# Side-chain changes in a minibinder against an Archangium SnoaL-like protein

The target was a SnoaL-like domain-containing protein from Archangium, and the sequence used may represent a single domain of it.

Target sequence: MAHPHEQLIRAVYTEFGRGNLAGVLALCSPDIRFRFRGDNVLSGEYDGAGLARIAMKLGQVAGPSLRMNIEGVLADDTRGVVFLRDTLTREDGGESYEVRLLHVYRIENGKLVSFDELPFDQNAFDEAFRAPGVPSTNEPVEPVHSIH

The site was a largely helical surface, and the starting design against it was a minibinder of 94 residues.

Starting design: SSSASSAVIAAFYYNLEELNKQSQGIIRKLSKKNSDIKSIAMAAKNLKKGIEENQKLVDEKLSDDDEEVKEIRAELSGFEILLKVFRELAREMQ

Co-folded model of the target and the binder:
């Protein structure tokens, strides 16, 4: 039997996937903080109103292509963790990326009070979510063998 | 009964989806480097009007004790937060 907070957390992704940021904010405490690590377009800390800035930046990077594929949710009375596989195609070059990460939430009084994004590979995440106009640092690797 | 009919509640969810479409349109405009600031300001004005009209209708037609009404009000409050940010971002583009 799933914890009730699992349903609360899954609703975030339903509403975000619909583009309904007001619906996402309705699930959050007015004091929510969103935190993103690394060195990329999202890096930093935002209050609840900052969700609109996050969405604008995601639109600049990926247009409508970002998909957040839930691979699992764990929750208890005060916390939740979402296992995600994100895919996107960059607006400024058409490159496609796939990254895995966690979203970690704290929950108080049935509302989300904090969000932390924790990639399994921060360098890969920073690459995928680099600012528009910043070139990829992942160059093709030469073949390991030579013609005989 | 103090409960609103399912038709009235459905109408409010339809209205909330219209406000969502308007907010998505504003975000798309803000995501583009060369967006028309006048277009963004017009869209924000329309969003504000829609929020206010729906808040008034909720006050007039629905009971605050209904869980669905609480959800509708929370979402309207979310649109108010978004509207404030949209105006801030539009001012930053000038």
């Amino acid at each position: 039997m799933a914890h009730p907070h699992e349903q609360l957390i899954r609703a975030v992704y339903t509403e975000f996937g619909r583009g309904n940021l007001a619906g996402v904010l309705a699930l959050c405490s007015p004091d929510i903080r969103f935190r993103f690590r690394g060195d990329n377009v999202l890096s930093g800390e935002y209050d609840g109103a900052g969700l609109a800035r996050i969405a604008m930046k995601l639109g600049q990077v990926a247009g409508p292509s970002l998909r957040m594929n839930i691979e699992g949710v764990l929750a208890d009375d005060t916390r939740g963790v979402v296992f995600l596989r994100d895919t996107l195609t960059r607006e400024d070059g058409g490159e496609s990326y796939e990254v895995r990460l966690l979203h970690v939430y704290r929950i108080e009084n049935g509302k989300l009070v904090s969000f932390d994004e924790l990639p399994f590979d921060q360098n890969a995440f920073d690459e995928a979510f680099r600012a528009p106009g910043v070139p990829s640092t992942n160059e093709p690797v030469e073949p390991v063998h030579s013609i005989h | 009964s103090s409960s609103a009919s399912s038709a009235v509640i459905a109408a409010f969810y339809y209205n909330l989806e219209e406000l969502n479409k308007q907010s998505q349109g504003i975000i798309r405009k803000l995501s583009k480097k060369n967006s028309d600031i006048k277009s963004i300001a017009m869209a924000a004005k329309n969003l504000k009007k829609g929020i206010e009209e729906n808040q008034k209708l909720v006050d007039e037609k629905l009971s605050d004790d209904d869980e669905e009404v609480k959800e509708i009000r929370a979402e309207l409050s979310g649109f108010e937060i978004l509207l404030k940010v949209f105006r801030e971002l539009a001012r930053e583009m000038q």

One stretch of the target site ran from E15 to A26 and included a short loop at G19 and N20, while the other ran from G48 to Q60. Alanines and glycines, together with L21, L25 and M56, made much of this surface nonpolar, with charges supplied by E15, R18 and R53. The binder faced it with helices 1 and 3.

All structures and effects on binding came from a structure prediction model, so they are plausible estimates rather than measurements. Each trial was made on the best design up to that point, called the baseline, and compared with it.

## 1. A74T/L89G

Both changes lay in binder helix 3, where A74 had rested against target A26, and L89 against target R53 and M56. Predicted affinity decreased sharply, and the pair was discarded. The variant could not be placed reliably on the target. Glycine removes the leucine side chain and tends to destabilize helices, which made L89G the likelier cause, although neither change was isolated.

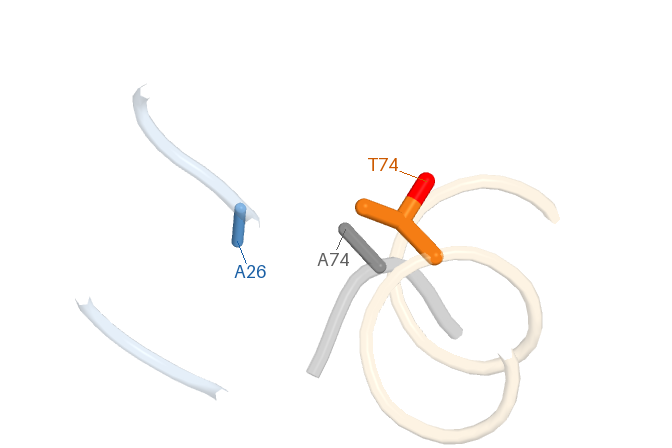
A74T beside target A26, with the old side chain in gray, the new one in orange and the target in blue. Throughout, dashed lines are the polar contacts of just the one model drawn; the text goes by what most predictions agree on, which may be fewer bonds.

## 2. E92T

Threonine replaced binder E92, a helix 3 residue that had formed a salt bridge with target R53. The result was a large decrease in predicted affinity, so glutamate was retained. No dependable binding arrangement emerged. Threonine is short and neutral, and it probably could not replace a charge pair that helped to position this end of the helix.

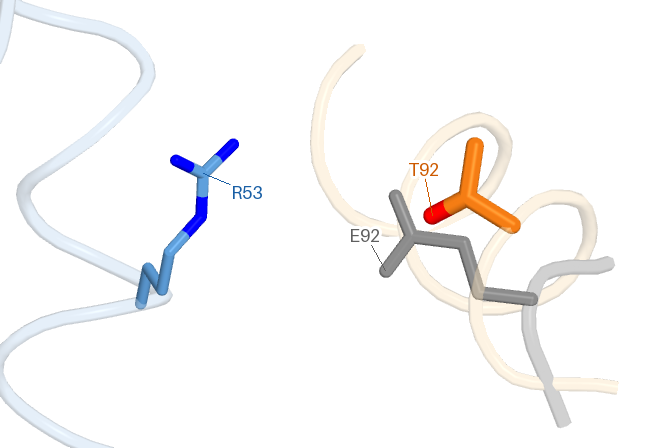
E92T shown with target R53.

## 3. L30I/L82F

Two binder leucines were changed: L30 in helix 1, which had touched target M56, and L82 in helix 3, which had nestled among target L21, A22 and L25. Predicted affinity fell far below the baseline, and neither change was kept. The binder's position became uncertain. A rigid aromatic ring may have been too bulky at position 82, or the branching of isoleucine may have fitted poorly at position 30.

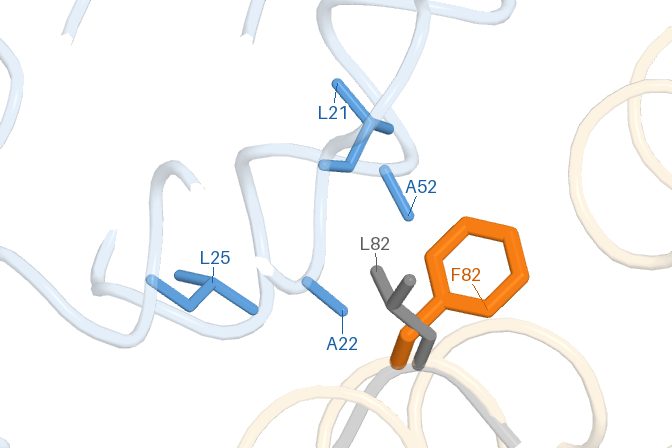
L82F overlaid on the baseline pose, with target L21, A22, L25 and A52.

## 4. L82E

This trial put glutamate at binder position 82, where leucine had contacted target L21, A22 and L25. The change greatly decreased predicted affinity and was dropped. There was no trustworthy complex from which to read new contacts. Burying a carboxylate against nonpolar side chains costs it its hydration, which suggested, in keeping with trial 3, that this patch suited an aliphatic residue.

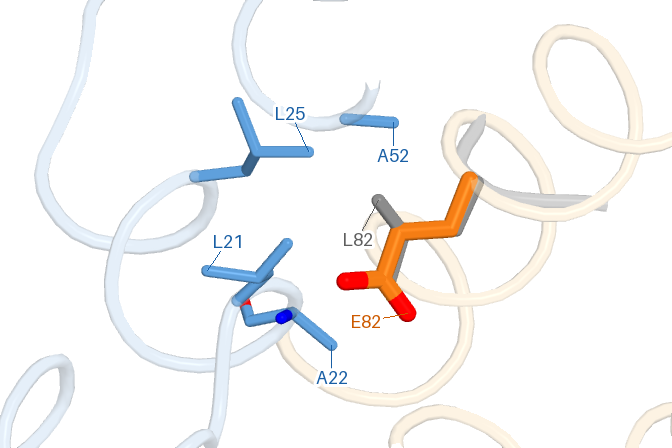
L82E superimposed on the baseline pose near target L21, A22, L25 and A52.

## 5. F79D

In binder helix 3, F79 had lain against target A22 and was exchanged for aspartate. A steep decrease in predicted affinity followed, leaving the baseline in place. The model found no convincing placement for the variant. A short, charged side chain was presumably a poor substitute for a ring that covered the alanine's methyl group.

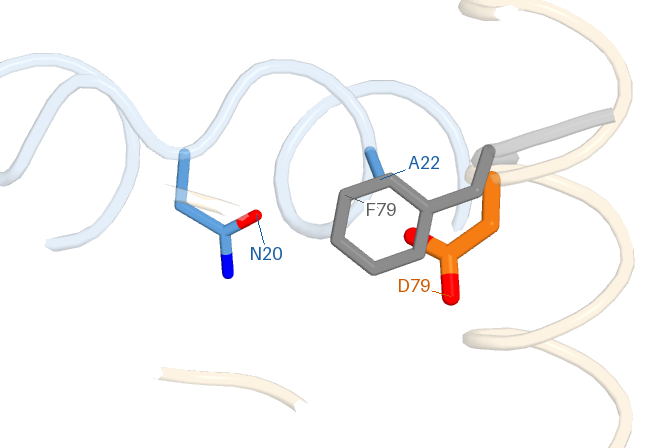
F79D laid onto the baseline pose, with target N20 and A22.

## 6. E18I/E75V

Two binder glutamates became hydrophobic residues. E18 in helix 1 had made no consistent target contact, whereas E75 in helix 3 had hydrogen-bonded to target N20, touched A22 and G23, and sat near the like charge of E15. Predicted affinity was essentially unchanged, and the pair was not adopted. I18 also lacked a stable contact, and V75 touched only target A22. Relief of charge repulsion may have offset the lost hydrogen bond and packing.

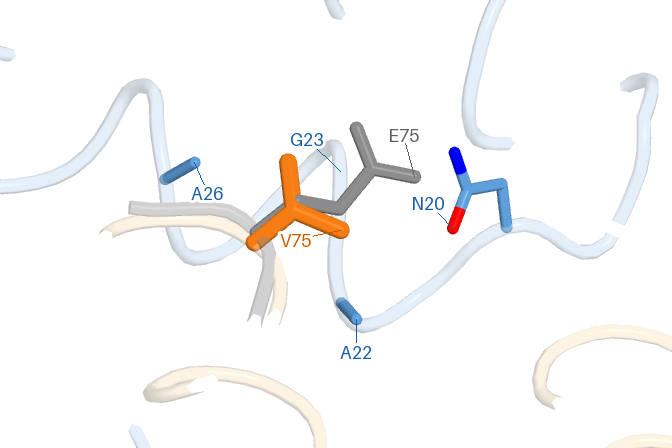
E75V with target N20, A22, G23 and A26.

## 7. E17Y/Q24H

These changes lay in binder helix 1. E17 had formed a salt bridge with target R18, while Q24 had hydrogen-bonded to the backbone of that arginine and touched target G19. Together they decreased predicted affinity and were set aside. Y17 only grazed R18, and H24 kept the G19 contact without the hydrogen bond. Elsewhere, binder N20 gained a hydrogen bond to the backbone of target N20, and binder E75 lost contact with target A22. The missing salt bridge or a poor fit of histidine could have been responsible.

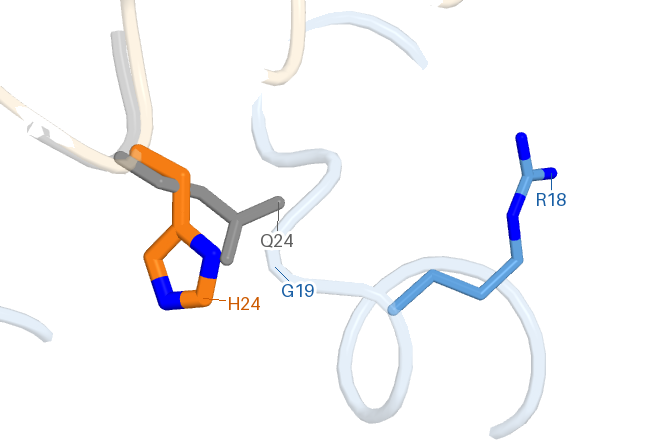
Q24H beside target R18 and G19.

## 8. Q24I/K61R

Isoleucine replaced binder Q24, which had bonded to the backbone of target R18 and touched G19. Arginine replaced K61 in helix 2, which had no lasting target contact. Predicted affinity increased, and both changes entered the baseline.

I24 lay against target G19 without the hydrogen bond, and R61 stayed out of the interface. Binder A74 lost its contact with target A26, and binder E75 lost both its bond to target N20 and its contact with A22. The contacts alone therefore did not explain the gain. A nonpolar side chain may have suited the exposed glycine backbone, but a contribution from K61R could not be excluded.

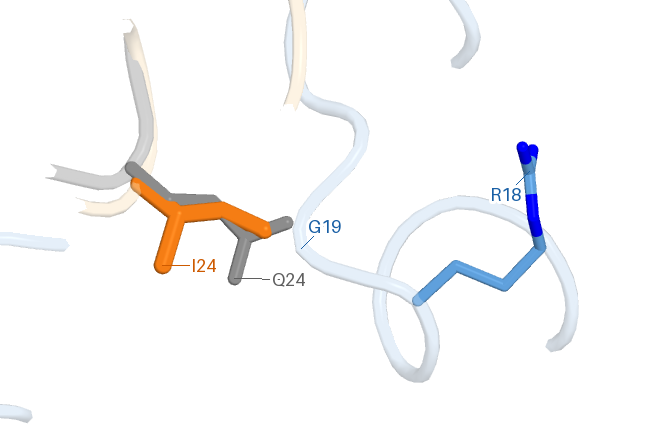
Q24I beside target R18 and G19.

## 9. V85A

Binder V85, which had met target A49 and A52 from helix 3, was trimmed to alanine. This gave an increase in predicted affinity, and the variant became the baseline. A85 touched only target A49, but binder L89 now reached A52. Binder A74 regained target A26 and binder E75 recovered its hydrogen bond to target N20, while the salt bridge from binder E88 to target R53 disappeared. The smaller side chain probably let helix 3 settle more favorably along the site.

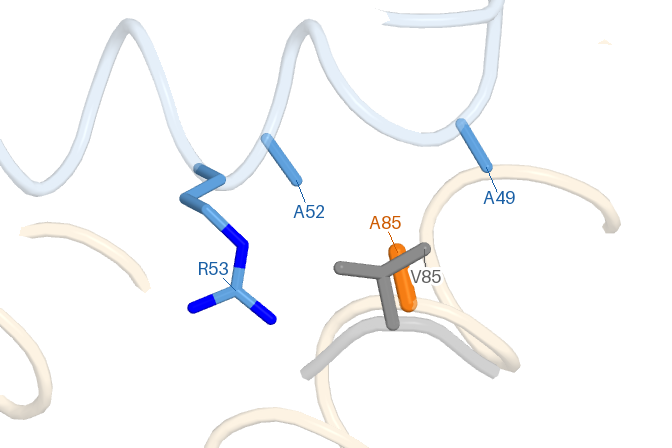
V85A with target A49, A52 and R53.

## 10. L89N

Asparagine was introduced at binder position 89, where leucine now contacted target A52, R53 and M56. Relative to the baseline, predicted affinity decreased, so leucine stayed. N89 hydrogen-bonded to R53 and still touched M56, but no longer reached A52. Binder I27 gained contact with target M56, binder S31 lost target G59, and binder E75 was no longer close to target E15. The new hydrogen bond apparently did not repay the loss of nonpolar packing.

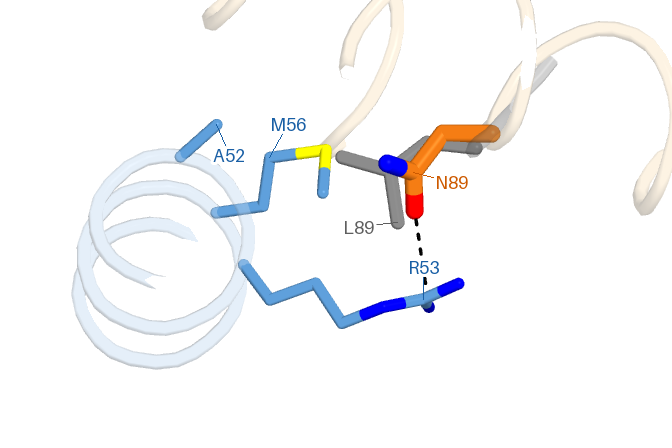
L89N with target A52, R53 and M56.

## 11. F79D/E80Q

Adjacent residues of binder helix 3 were changed: F79, which had covered target A22, and E80, which had no regular partner on the target. Predicted affinity decreased markedly, and both changes were rejected. The modelled complex was too uncertain to interpret. Although E80Q balanced the added negative charge, the result resembled trial 5, pointing to a local problem at position 79 rather than to net charge.

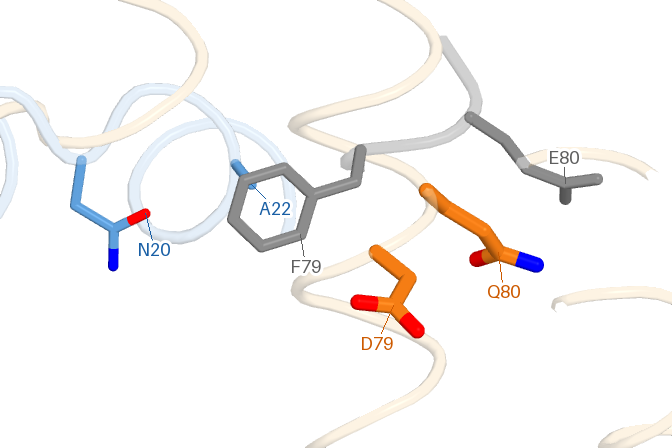
F79D/E80Q overlaid on the baseline pose, with target N20 and A22.

## 12. I51V/E75V

Valine replaced both binder I51, a helix 2 residue without a persistent target contact, and binder E75, which had bonded to target N20 and touched A22 and G23 near E15. There was no appreciable change in predicted affinity, and the baseline stood. V51 remained outside the interface, and V75 contacted only target A22. Binder N20 gained contact with target G19 but lost its bond to the R18 backbone. As in trial 6, the benefits and costs of glutamate at position 75 seemed roughly to cancel.

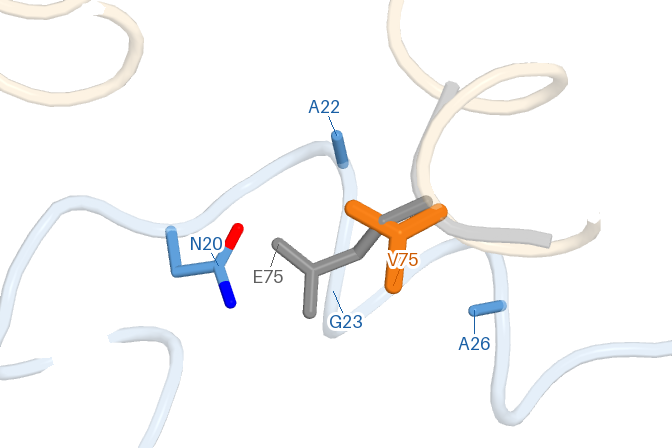
E75V shown against target N20, A22, G23 and A26.

## 13. I27V/F86Y

In binder helix 1, I27 had touched target L21 and A55, and in helix 3, F86 had touched target A52. Predicted affinity held about level with valine and tyrosine in their places, and neither was carried forward. V27 kept A55 but lost L21, Y86 kept A52, and binder L82 also reached A52. These conservative changes probably preserved enough of the nonpolar surface, although opposing effects could have masked each other.

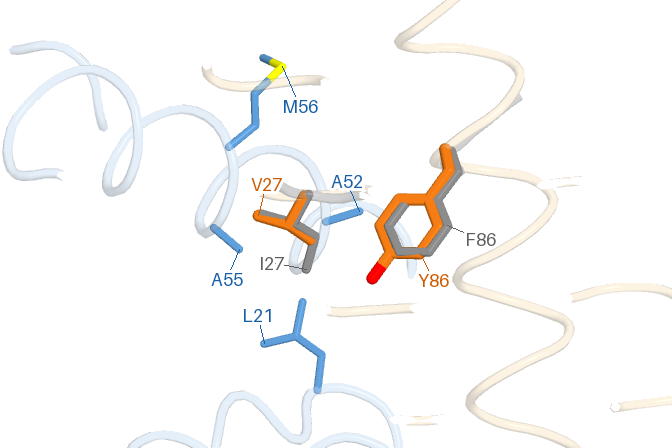
I27V/F86Y with target L21, A52, A55 and M56.

## 14. F79D

Aspartate again replaced binder F79, the neighbor of target A22, this time as a single change on the baseline carrying Q24I/K61R/V85A. Predicted affinity decreased by a wide margin, and phenylalanine was kept. Once more, the binder had no well-defined position. The gains made elsewhere had apparently not made a small, charged residue acceptable here.

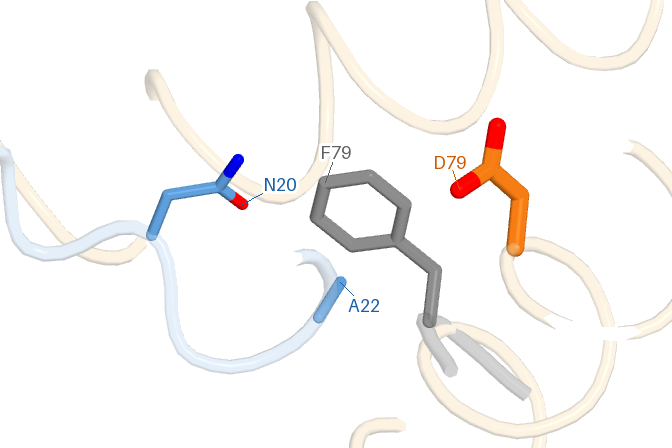
F79D superimposed on the baseline pose near target N20 and A22.

## 15. N20W

Binder N20 in helix 1, which had hydrogen-bonded to the backbone of target R18 and rested against target N20, became tryptophan. The decrease in predicted affinity was large, and the change was discarded. The binder shifted on the target, W20 found no stable contact, and binder E75 moved away from target E15. The bulky indole probably could not fit against the loop or reproduce the asparagine's hydrogen bond.

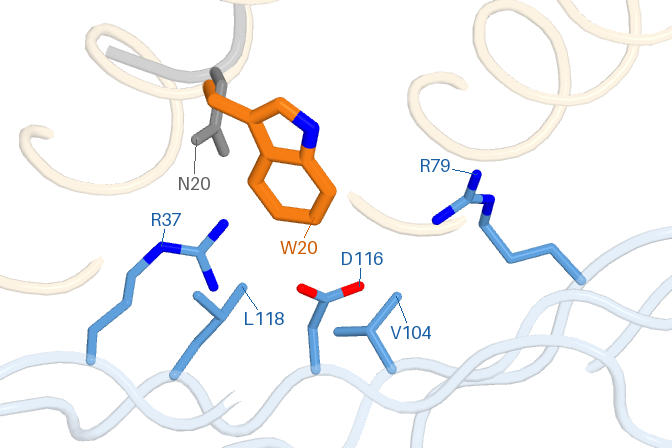
N20W with the old binder laid onto the new pose, showing target R37, R79, V104, D116 and L118.

## 16. N20L/A85R

Leucine replaced binder N20, the partner of the target R18 backbone and of target N20, while arginine replaced binder A85, which had touched target A49. The pair strongly decreased predicted affinity and was not retained. No reliable interface was obtained. Leucine's side chain cannot form hydrogen bonds, and arginine placed a long, charged group where a smaller residue had been favored, so either change could have accounted for the loss.

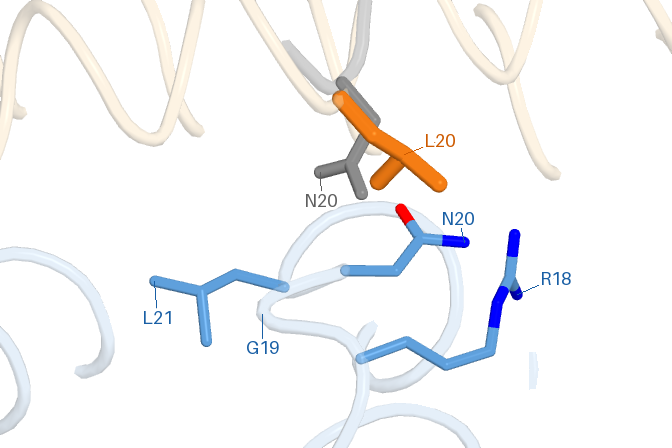
N20L laid onto the baseline pose, with target R18, G19, N20 and L21.

## Final design and predicted preferences of the target

The best design was that of trial 9, which carried Q24I/K61R/V85A. Its predicted affinity was far higher than that of the starting design, and its interface was modelled with confidence.

Final design: SSSASSAVIAAFYYNLEELNKQSIGIIRKLSKKNSDIKSIAMAAKNLKKGIEENQKLVDERLSDDDEEVKEIRAELSGFEILLKAFRELAREMQ

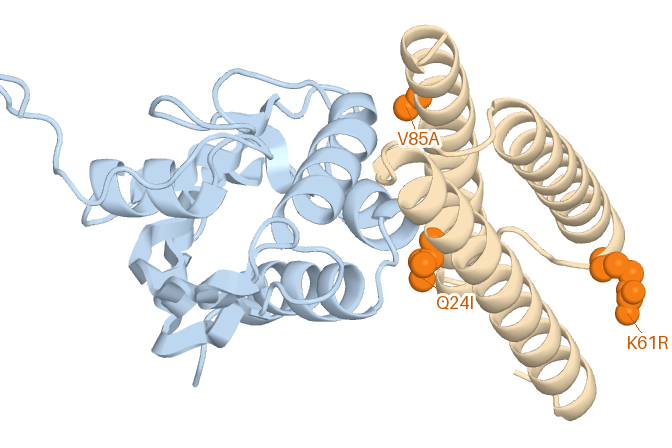
The whole final complex, with the target in pale blue, the binder in pale orange and the side chains changed by Q24I/K61R/V85A as orange spheres.

The predictions favored a closely fitted, nonpolar face on binder helix 3. It placed F79 on target A22, L82 among target L21, A22 and L25, and L89 across target A52, R53 and M56, with support from binder A74, I81 and F86. Alanine was preferred to valine at binder position 85, opposite target A49. On helix 1, binder I24 covered target G19, although its benefit was seen only together with K61R. Binder I27 and L30 extended the nonpolar face over target L21, A55 and M56.

The predictions also favored a compact hydrogen-bond donor at binder position 20, facing the target R18 backbone, and glutamate at position 92, paired with target R53. Binder S31 bonded to the target M56 backbone but was never varied. Binder positions 27, 75 and 86 tolerated the paired changes tried there.

The changes to avoid, on these predictions, were acidic residues at binder positions 79 and 82, a smaller polar residue at 89, a bulky ring at 20 and loss of the charge at 92. Phenylalanine at 82, glycine at 89, leucine at 20 and arginine at 85 were also suspect, although each was tested only alongside another change.